Target, the Ty1/copia-type reverse transcriptase domain of the Saccharomyces cerevisiae transposon Ty2-GR1 Gag-Pol polyprotein: NDYYITQLDISSAYLYADIKEELYIRPPPHLGLNDKLLRLRKSLYGLKQSGANWYETIKSYLINCCDMQEVRGWSCVFKNSQVTICLFVDDMILFSKDLNANKKIITTLKKQYDTKIINLGESDNEIQYDILGLEIKYQ

Starting design, a 93-residue minibinder: QPSSDRILFVDIRAKEPVSSAALRFAILSALVHARLEGANVEINVVFLSPEAEISGEVKGDVRVERDGNRWTIEASDDDEARPTFLRTLRVRQ

The predicted pose of the binder on its target:
């Protein structure tokens, strides 16, 4: 087993997505704008569209800023010459043979997103990690 | 296709109720890892307490069924643009 496994989380991921649809709300009455609608400019938690908007946002970032490509036939999997990433909503699992390649991805992500390292995975021989309430343990 | 007879053995251990979406992602990550290693994979899903079971409705492209201590994972294609992966996996309690 030659791969390092790094686990990341993007804090408040939905807040980074731009709203692609024209969504409007009524302003609070105390602002004197009762007959106007306000356009939402950023996604909000709880909007059905926010998950899709986030995926397109992070996909574009991985492709354009991390030099990655989608893996054909595997939704939510991205790779470049050194790193493979599995993405689930705001959680990422990174695989590489060189831990510094994972760290470079982290540095690039931190330029735009509030990125939390759940497990850097410094040991490549004892692979056990927790994701989404599940413990994944390799024999 | 894996180029060797190497098998990665992976335990996915549930300490508490887990959604089908979470289980699907854990299985996906193990499949990706095995492909990178050029290995086949055997995945055991282990429930660590009676309260640890799959909760929530299976949606869309993944169907998880339990028959005793064997689980079958089948992805359904209800979105023509979305790839479907199907692996016959032996899942144990």
């Amino acid at each position: 087993n030659d791969y390092y496994i790094t686990q990341l989380d993007i804090s408040s991921a939905y807040l980074y997505a731009d709203i692609k649809e024209e969504l409007y709300i009524r302003p609070p009455p105390h602002l004197g704008l009762n007959d106007k609608l306000l356009r939402l400019r950023k996604s909000l938690y709880g909007l059905k569209q926010s998950g899709a908007n986030w995926y397109e946002t992070i996909k574009s970032y991985l492709i354009n800023c991390c030099d990655m490509q989608e893996v054909r036939g595997w939704s939510c999997v991205f790779k470049n010459s050194q790193v493979t990433i599995c993405l689930f909503v705001d959680d990422m699992i990174l695989f590489s043979k060189d831990l510094n390649a994972n760290k470079k991805i982290i540095t690039t992500l931190k330029k735009q997103y509030d990125t939390k390292i759940i497990n850097l995975g410094e040991s490549d021989n004892e692979i056990q990690y927790d994701i989404l309430g599940l413990e994944i343990k390799y024999q | 296709q894996p180029s060797s007879d190497r098998i990665l053995f992976v335990d996915i251990r549930a300490k508490e109720p887990v959604s089908s979406a979470a289980l699907r992602f854990a299985i996906l990550s193990a499949l990706v890892h095995a492909r990178l290693e050029g290995a086949n994979v055997e995945i055991n899903v282990v429930f660590l307490s009676p309260e640890a079971e799959i909760s929530g409705e299976v949606k869309g492209d993944v169907r998880v069924e339990r028959d005793g201590n064997r689980w079958t994972i089948e992805a359904s294609d209800d979105d023509e643009a979305r790839p479907t992966f199907l692996r016959t996996l032996r899942v144990r309690q």

The site is a largely hydrophobic set of strands with flanking loops. The binder's first strand pairs with target E135, K137 and Q139 through backbone hydrogen bonds, while its first helix covers target C86, F88, I93 and F95 and reaches W74. All structures and binding effects here come from computation, not measurement. Each trial mutates the baseline, the best design so far.

Trial 1. Would A26Y hurt the binder's grip on the target?

Prediction: Yes, it would weaken binding. Binder A26 sits in the first helix against target I136, and with tyrosine there the complex cannot be modelled reliably. The ring probably needs more room than this spot offers. The baseline stands.

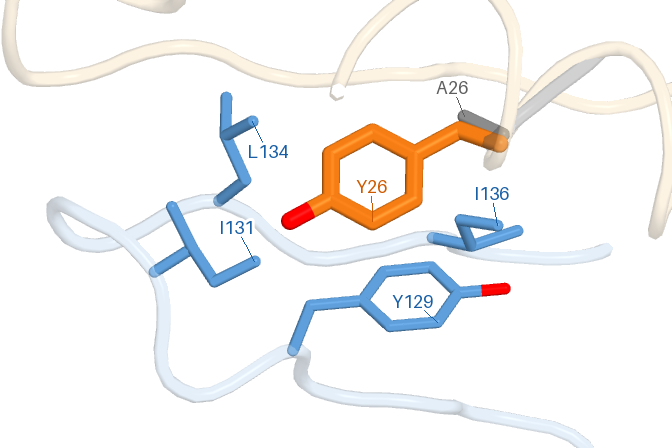
A26Y, with the old side chain gray, the new one orange, and target Y129, I131, L134 and I136 blue. Throughout, dashed lines are the polar contacts of just the one model drawn; only those that persist from model to model count as bonds in the text.

Trial 2. How does a variant with A22D, H33L and E37T compare with the baseline?

Prediction: It probably underperforms and is set aside. In the first helix, D22 puts a charge against hydrophobic target L132. L33 still touches target F95 and Y138 but lacks histidine's hydrogen bonds to N1 and Y138, and T37 loses glutamate's bond to the target D2 backbone. Any of these could contribute.

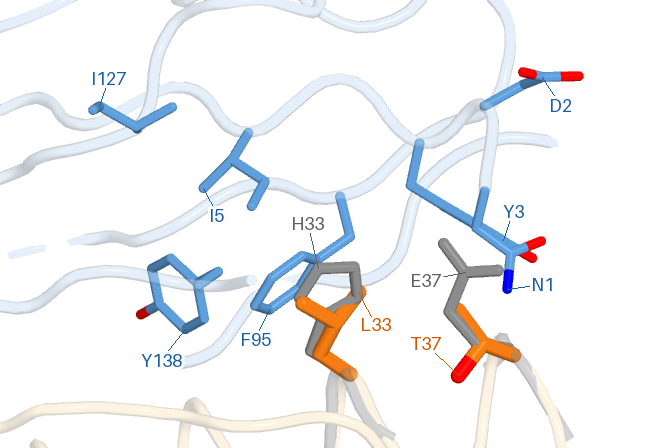
H33L and E37T, with target N1, D2, Y3, F95 and Y138.

Trial 3. How is binding affected by K15H?

Prediction: It isn't, really. This binder loop residue goes from resting against target E135 to hydrogen bonding with it, while binder R13 loses its salt bridge to the same glutamate. The changes may cancel, and K15 stays.

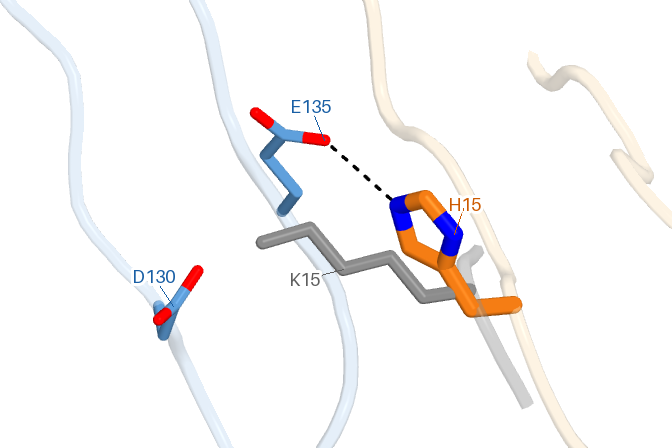
K15H, with target D130 and E135.

Trial 4. What's the binding verdict on A26G, S29V and V32M?

Prediction: Favorable, with stronger binding expected. In the first helix, polar S29 only grazes a hydrophobic patch, whereas valine settles against target I93 and Y129. The longer, flexible M32 keeps target W74 and C86 and trades F95 for V77 and T84. G26 largely gives up contact with target I136. Fuller hydrophobic packing plausibly explains the gain, though no mutation is tested alone. All three enter the baseline.

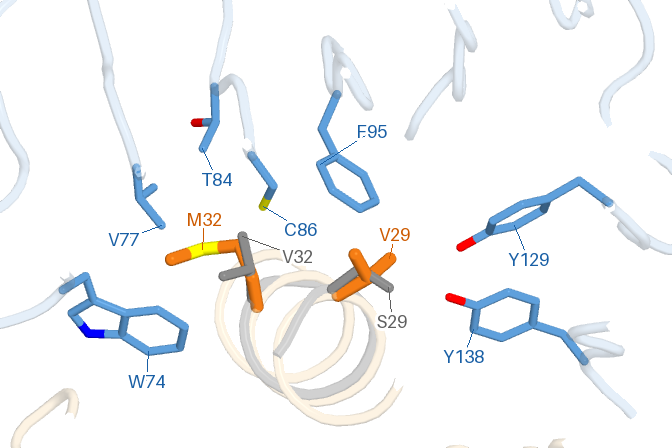
V32M and S29V, with target W74, V77, T84, C86, F95 and Y129.

Trial 5. Do I12N, R13H, G26M and M32F compromise binding relative to the baseline?

Prediction: Yes, severely, and they are dropped. No dependable bound structure emerges, so only the old contacts offer clues. On the binder's strand, I12N makes a hydrophobic contact with target L134 polar, and R13H removes the arginine that pairs with target E135. M26 and F32 may crowd the helix against the target, echoing A26Y.

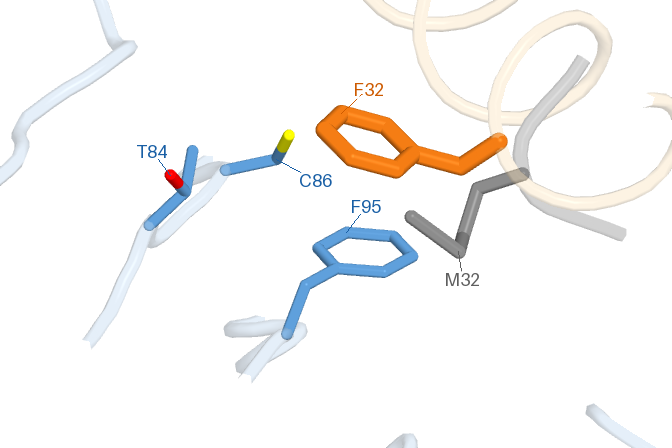
M32F, with the old binder laid onto the new pose beside target T84, C86 and F95.

Trial 6. Would R82Q loosen the binder's hold?

Prediction: No, binding should hold steady. R82, in the binder's second helix, only brushes target G73. Glutamine meets target C76 and hydrogen bonds to the L87 backbone, while binder E16 pairs with target R26. These contacts suggest a shifted pose but bring no predicted advantage, so R82 stays.

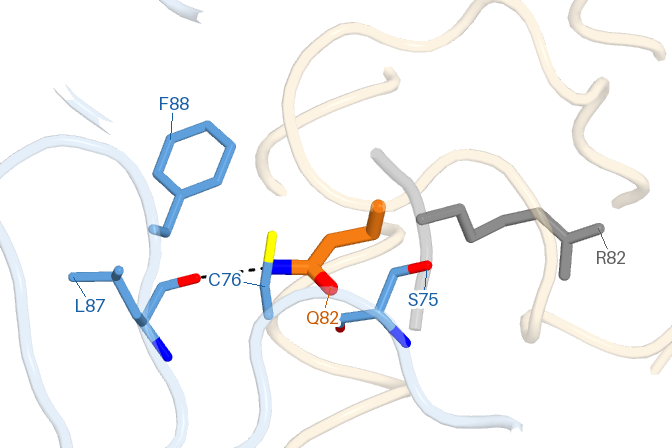
R82Q, with the old binder laid onto the new pose beside target S75, C76, L87 and F88.

Trial 7. How do A21N, H33S and F85W fare against the baseline?

Prediction: They probably match it and are not kept. Binder positions 21 and 85 still touch target F88 and W74, respectively. S33 loses histidine's packing with target I5 and F95, but keeps the hydrogen bond to Y138 and adds one to Y3. That polar bonding may compensate for its smaller size.

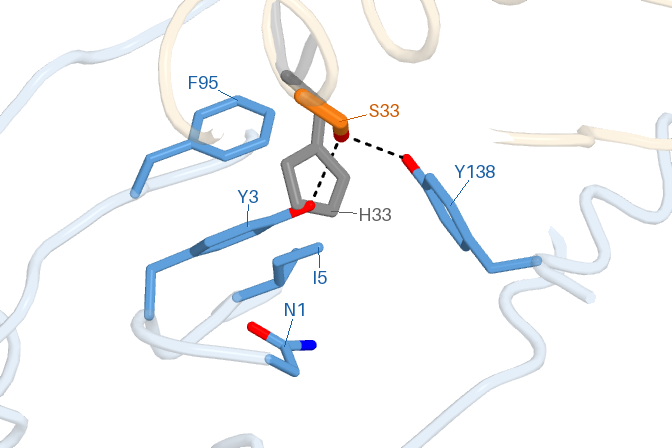
H33S, with target N1, Y3, I5, F95 and Y138.

Trial 8. How is binding affected by D11N, A21L and L36K?

Prediction: Very negatively, so the baseline stands. The variant cannot be placed on the target with confidence. Binder L36 normally lies against target Y3, T84 and F95, where a charged lysine could be costly. However, binder D11 bonds to target K137 and Q139, and A21 sits against target F88, so the other mutations may also matter.

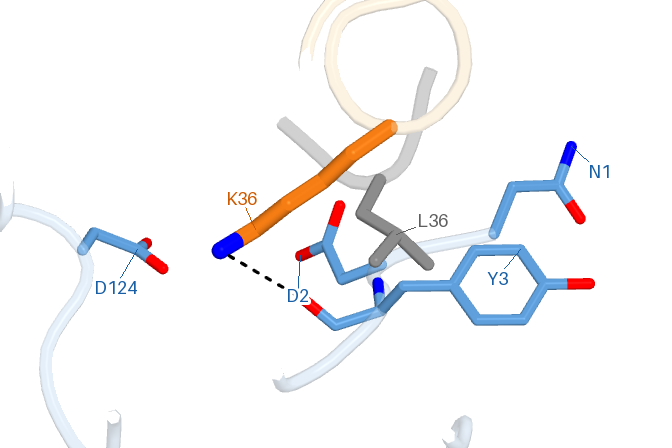
L36K, with the old binder laid onto the new pose beside target N1, D2, Y3 and D124.

Trial 9. What's the verdict on K15E?

Prediction: Indifferent, with no real change in binding. The binder's lysine hardly reaches target G133, and glutamate finds no lasting partner, which may be why reversing the charge is tolerated here. K15 remains.

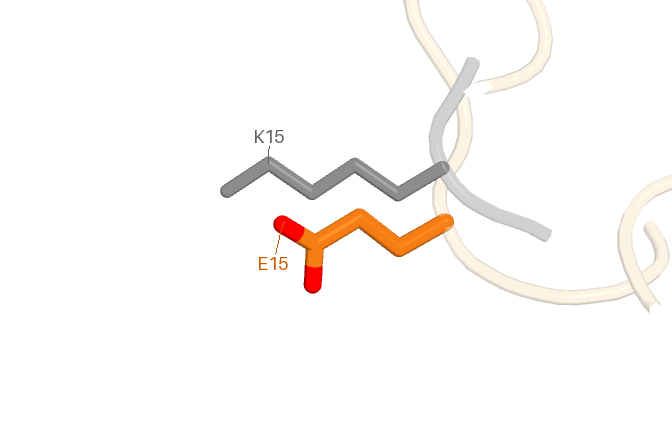
K15E, with no target residue near enough to draw.

Trial 10. Does E37L compromise binding?

Prediction: No, it matches the baseline, which is retained. Leucine at this first-helix position loses the hydrogen bond to the target D2 backbone but still touches Y3. New bonds from binder R6 to target D2 and binder L36 to target Y3 may offset the loss.

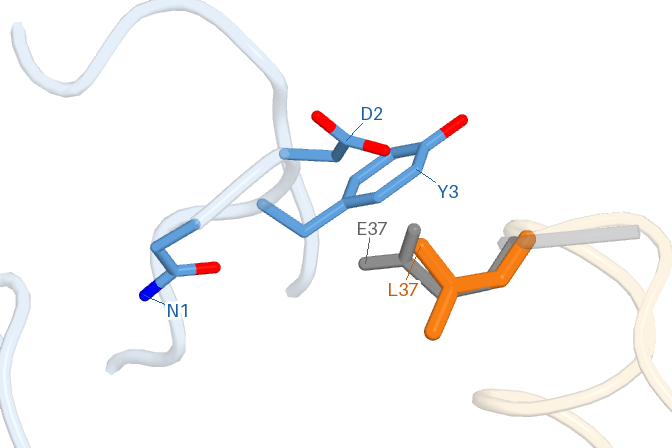
E37L, with target N1, D2 and Y3.

Trial 11. Would P83Q hurt the binder's grip?

Prediction: No, it would improve it greatly. P83, in the second helix, rests on target W74. Glutamine preserves that contact and hydrogen bonds to the backbone of target G73, which proline's side chain cannot do. Elsewhere, binder K15 gains a salt bridge to target D130 and a backbone bond to G133. Better anchoring to the target's loops is the likely reason, and Q83 joins the baseline.

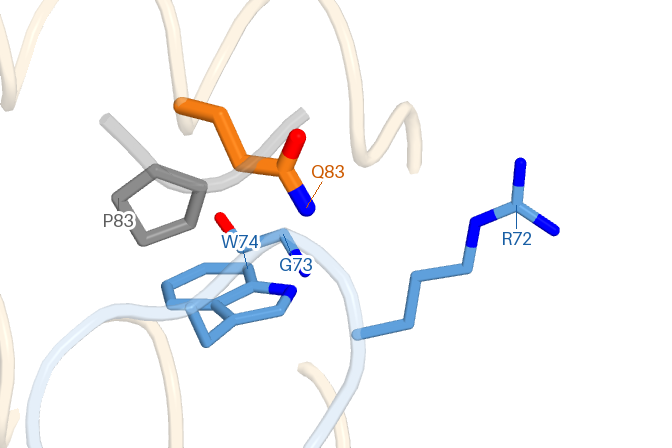
P83Q, with target R72, G73 and W74.

Trial 12. How does a variant with F9V, A30L and R82A compare with the baseline?

Prediction: It probably performs alike and is not adopted. V9 preserves the strand's backbone bond and packing with target Q139. In the first helix, L30 reaches target I136 and Y138 where alanine has no stable contact, while A82 mostly loses arginine's contact with target W74. Gain and loss may balance.

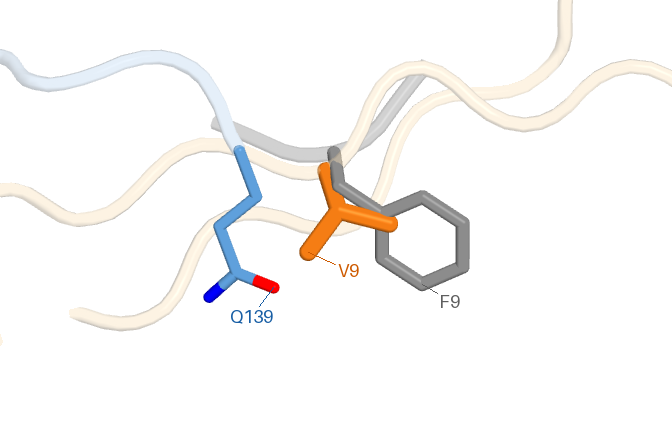
F9V, with target Q139.

Trial 13. How is binding affected by F9V, E16R, A30L and L31F?

Prediction: Positively, though only slightly. L30 again adds contact with target Y138, while binder positions 9, 16 and 31 keep their target partners Q139, G133 and W74. The difference from trial 12 could reflect R16, aromatic packing by F31, or the retention of R82. All four mutations carry forward.

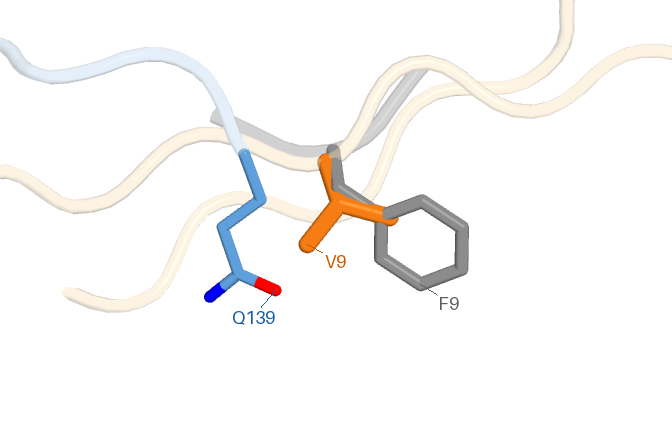
F9V beside target Q139.

Trial 14. What's the binding verdict on V9P, E37L, F47L and T84A?

Prediction: Indifferent, so the baseline is unchanged. Binder P9 keeps the backbone bond to target Q139, presumably through its carbonyl, since proline has no amide hydrogen. L37 still touches target Y3 and removes a negative charge near target D2, without evident benefit. Binder positions 47 and 84 make no persistent target contact before or after.

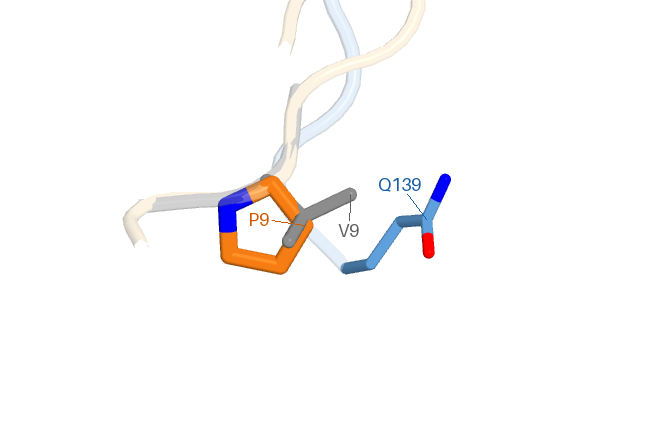
V9P, with target Q139.

The best design, from trial 13, is predicted to bind far better than the start: QPSSDRILVVDIRAKRPVSSAALRFGILVLFMHARLEGANVEINVVFLSPEAEISGEVKGDVRVERDGNRWTIEASDDDEARQTFLRTLRVRQ

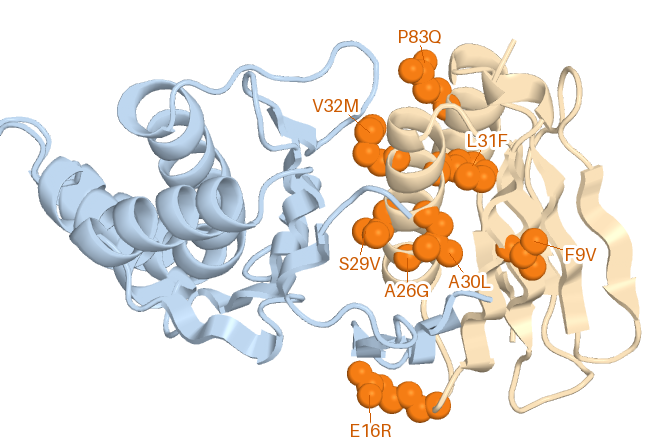
The final complex, with the target pale blue, the binder pale orange, and side chains that differ from the start as orange spheres.

The predictions favor a binder that pairs its strand with the target's through the backbone at positions 9, 11 and 13, with latitude in the side chain at 9. Its first helix covers the target's strands with hydrophobic F25, L28, V29, M32 and L36, stays small at 26, and offers a hydrogen-bonding side chain at 33. Binder F31 and R82 lie against target W74, and glutamine at 83, bonded to target G73, gives the clearest single gain. Binder position 37 accepts glutamate or leucine. The main thing to avoid is bulk at binder position 26. Charge at 22 or 36 and polarity at 12 also look risky, although each is tested only alongside other mutations.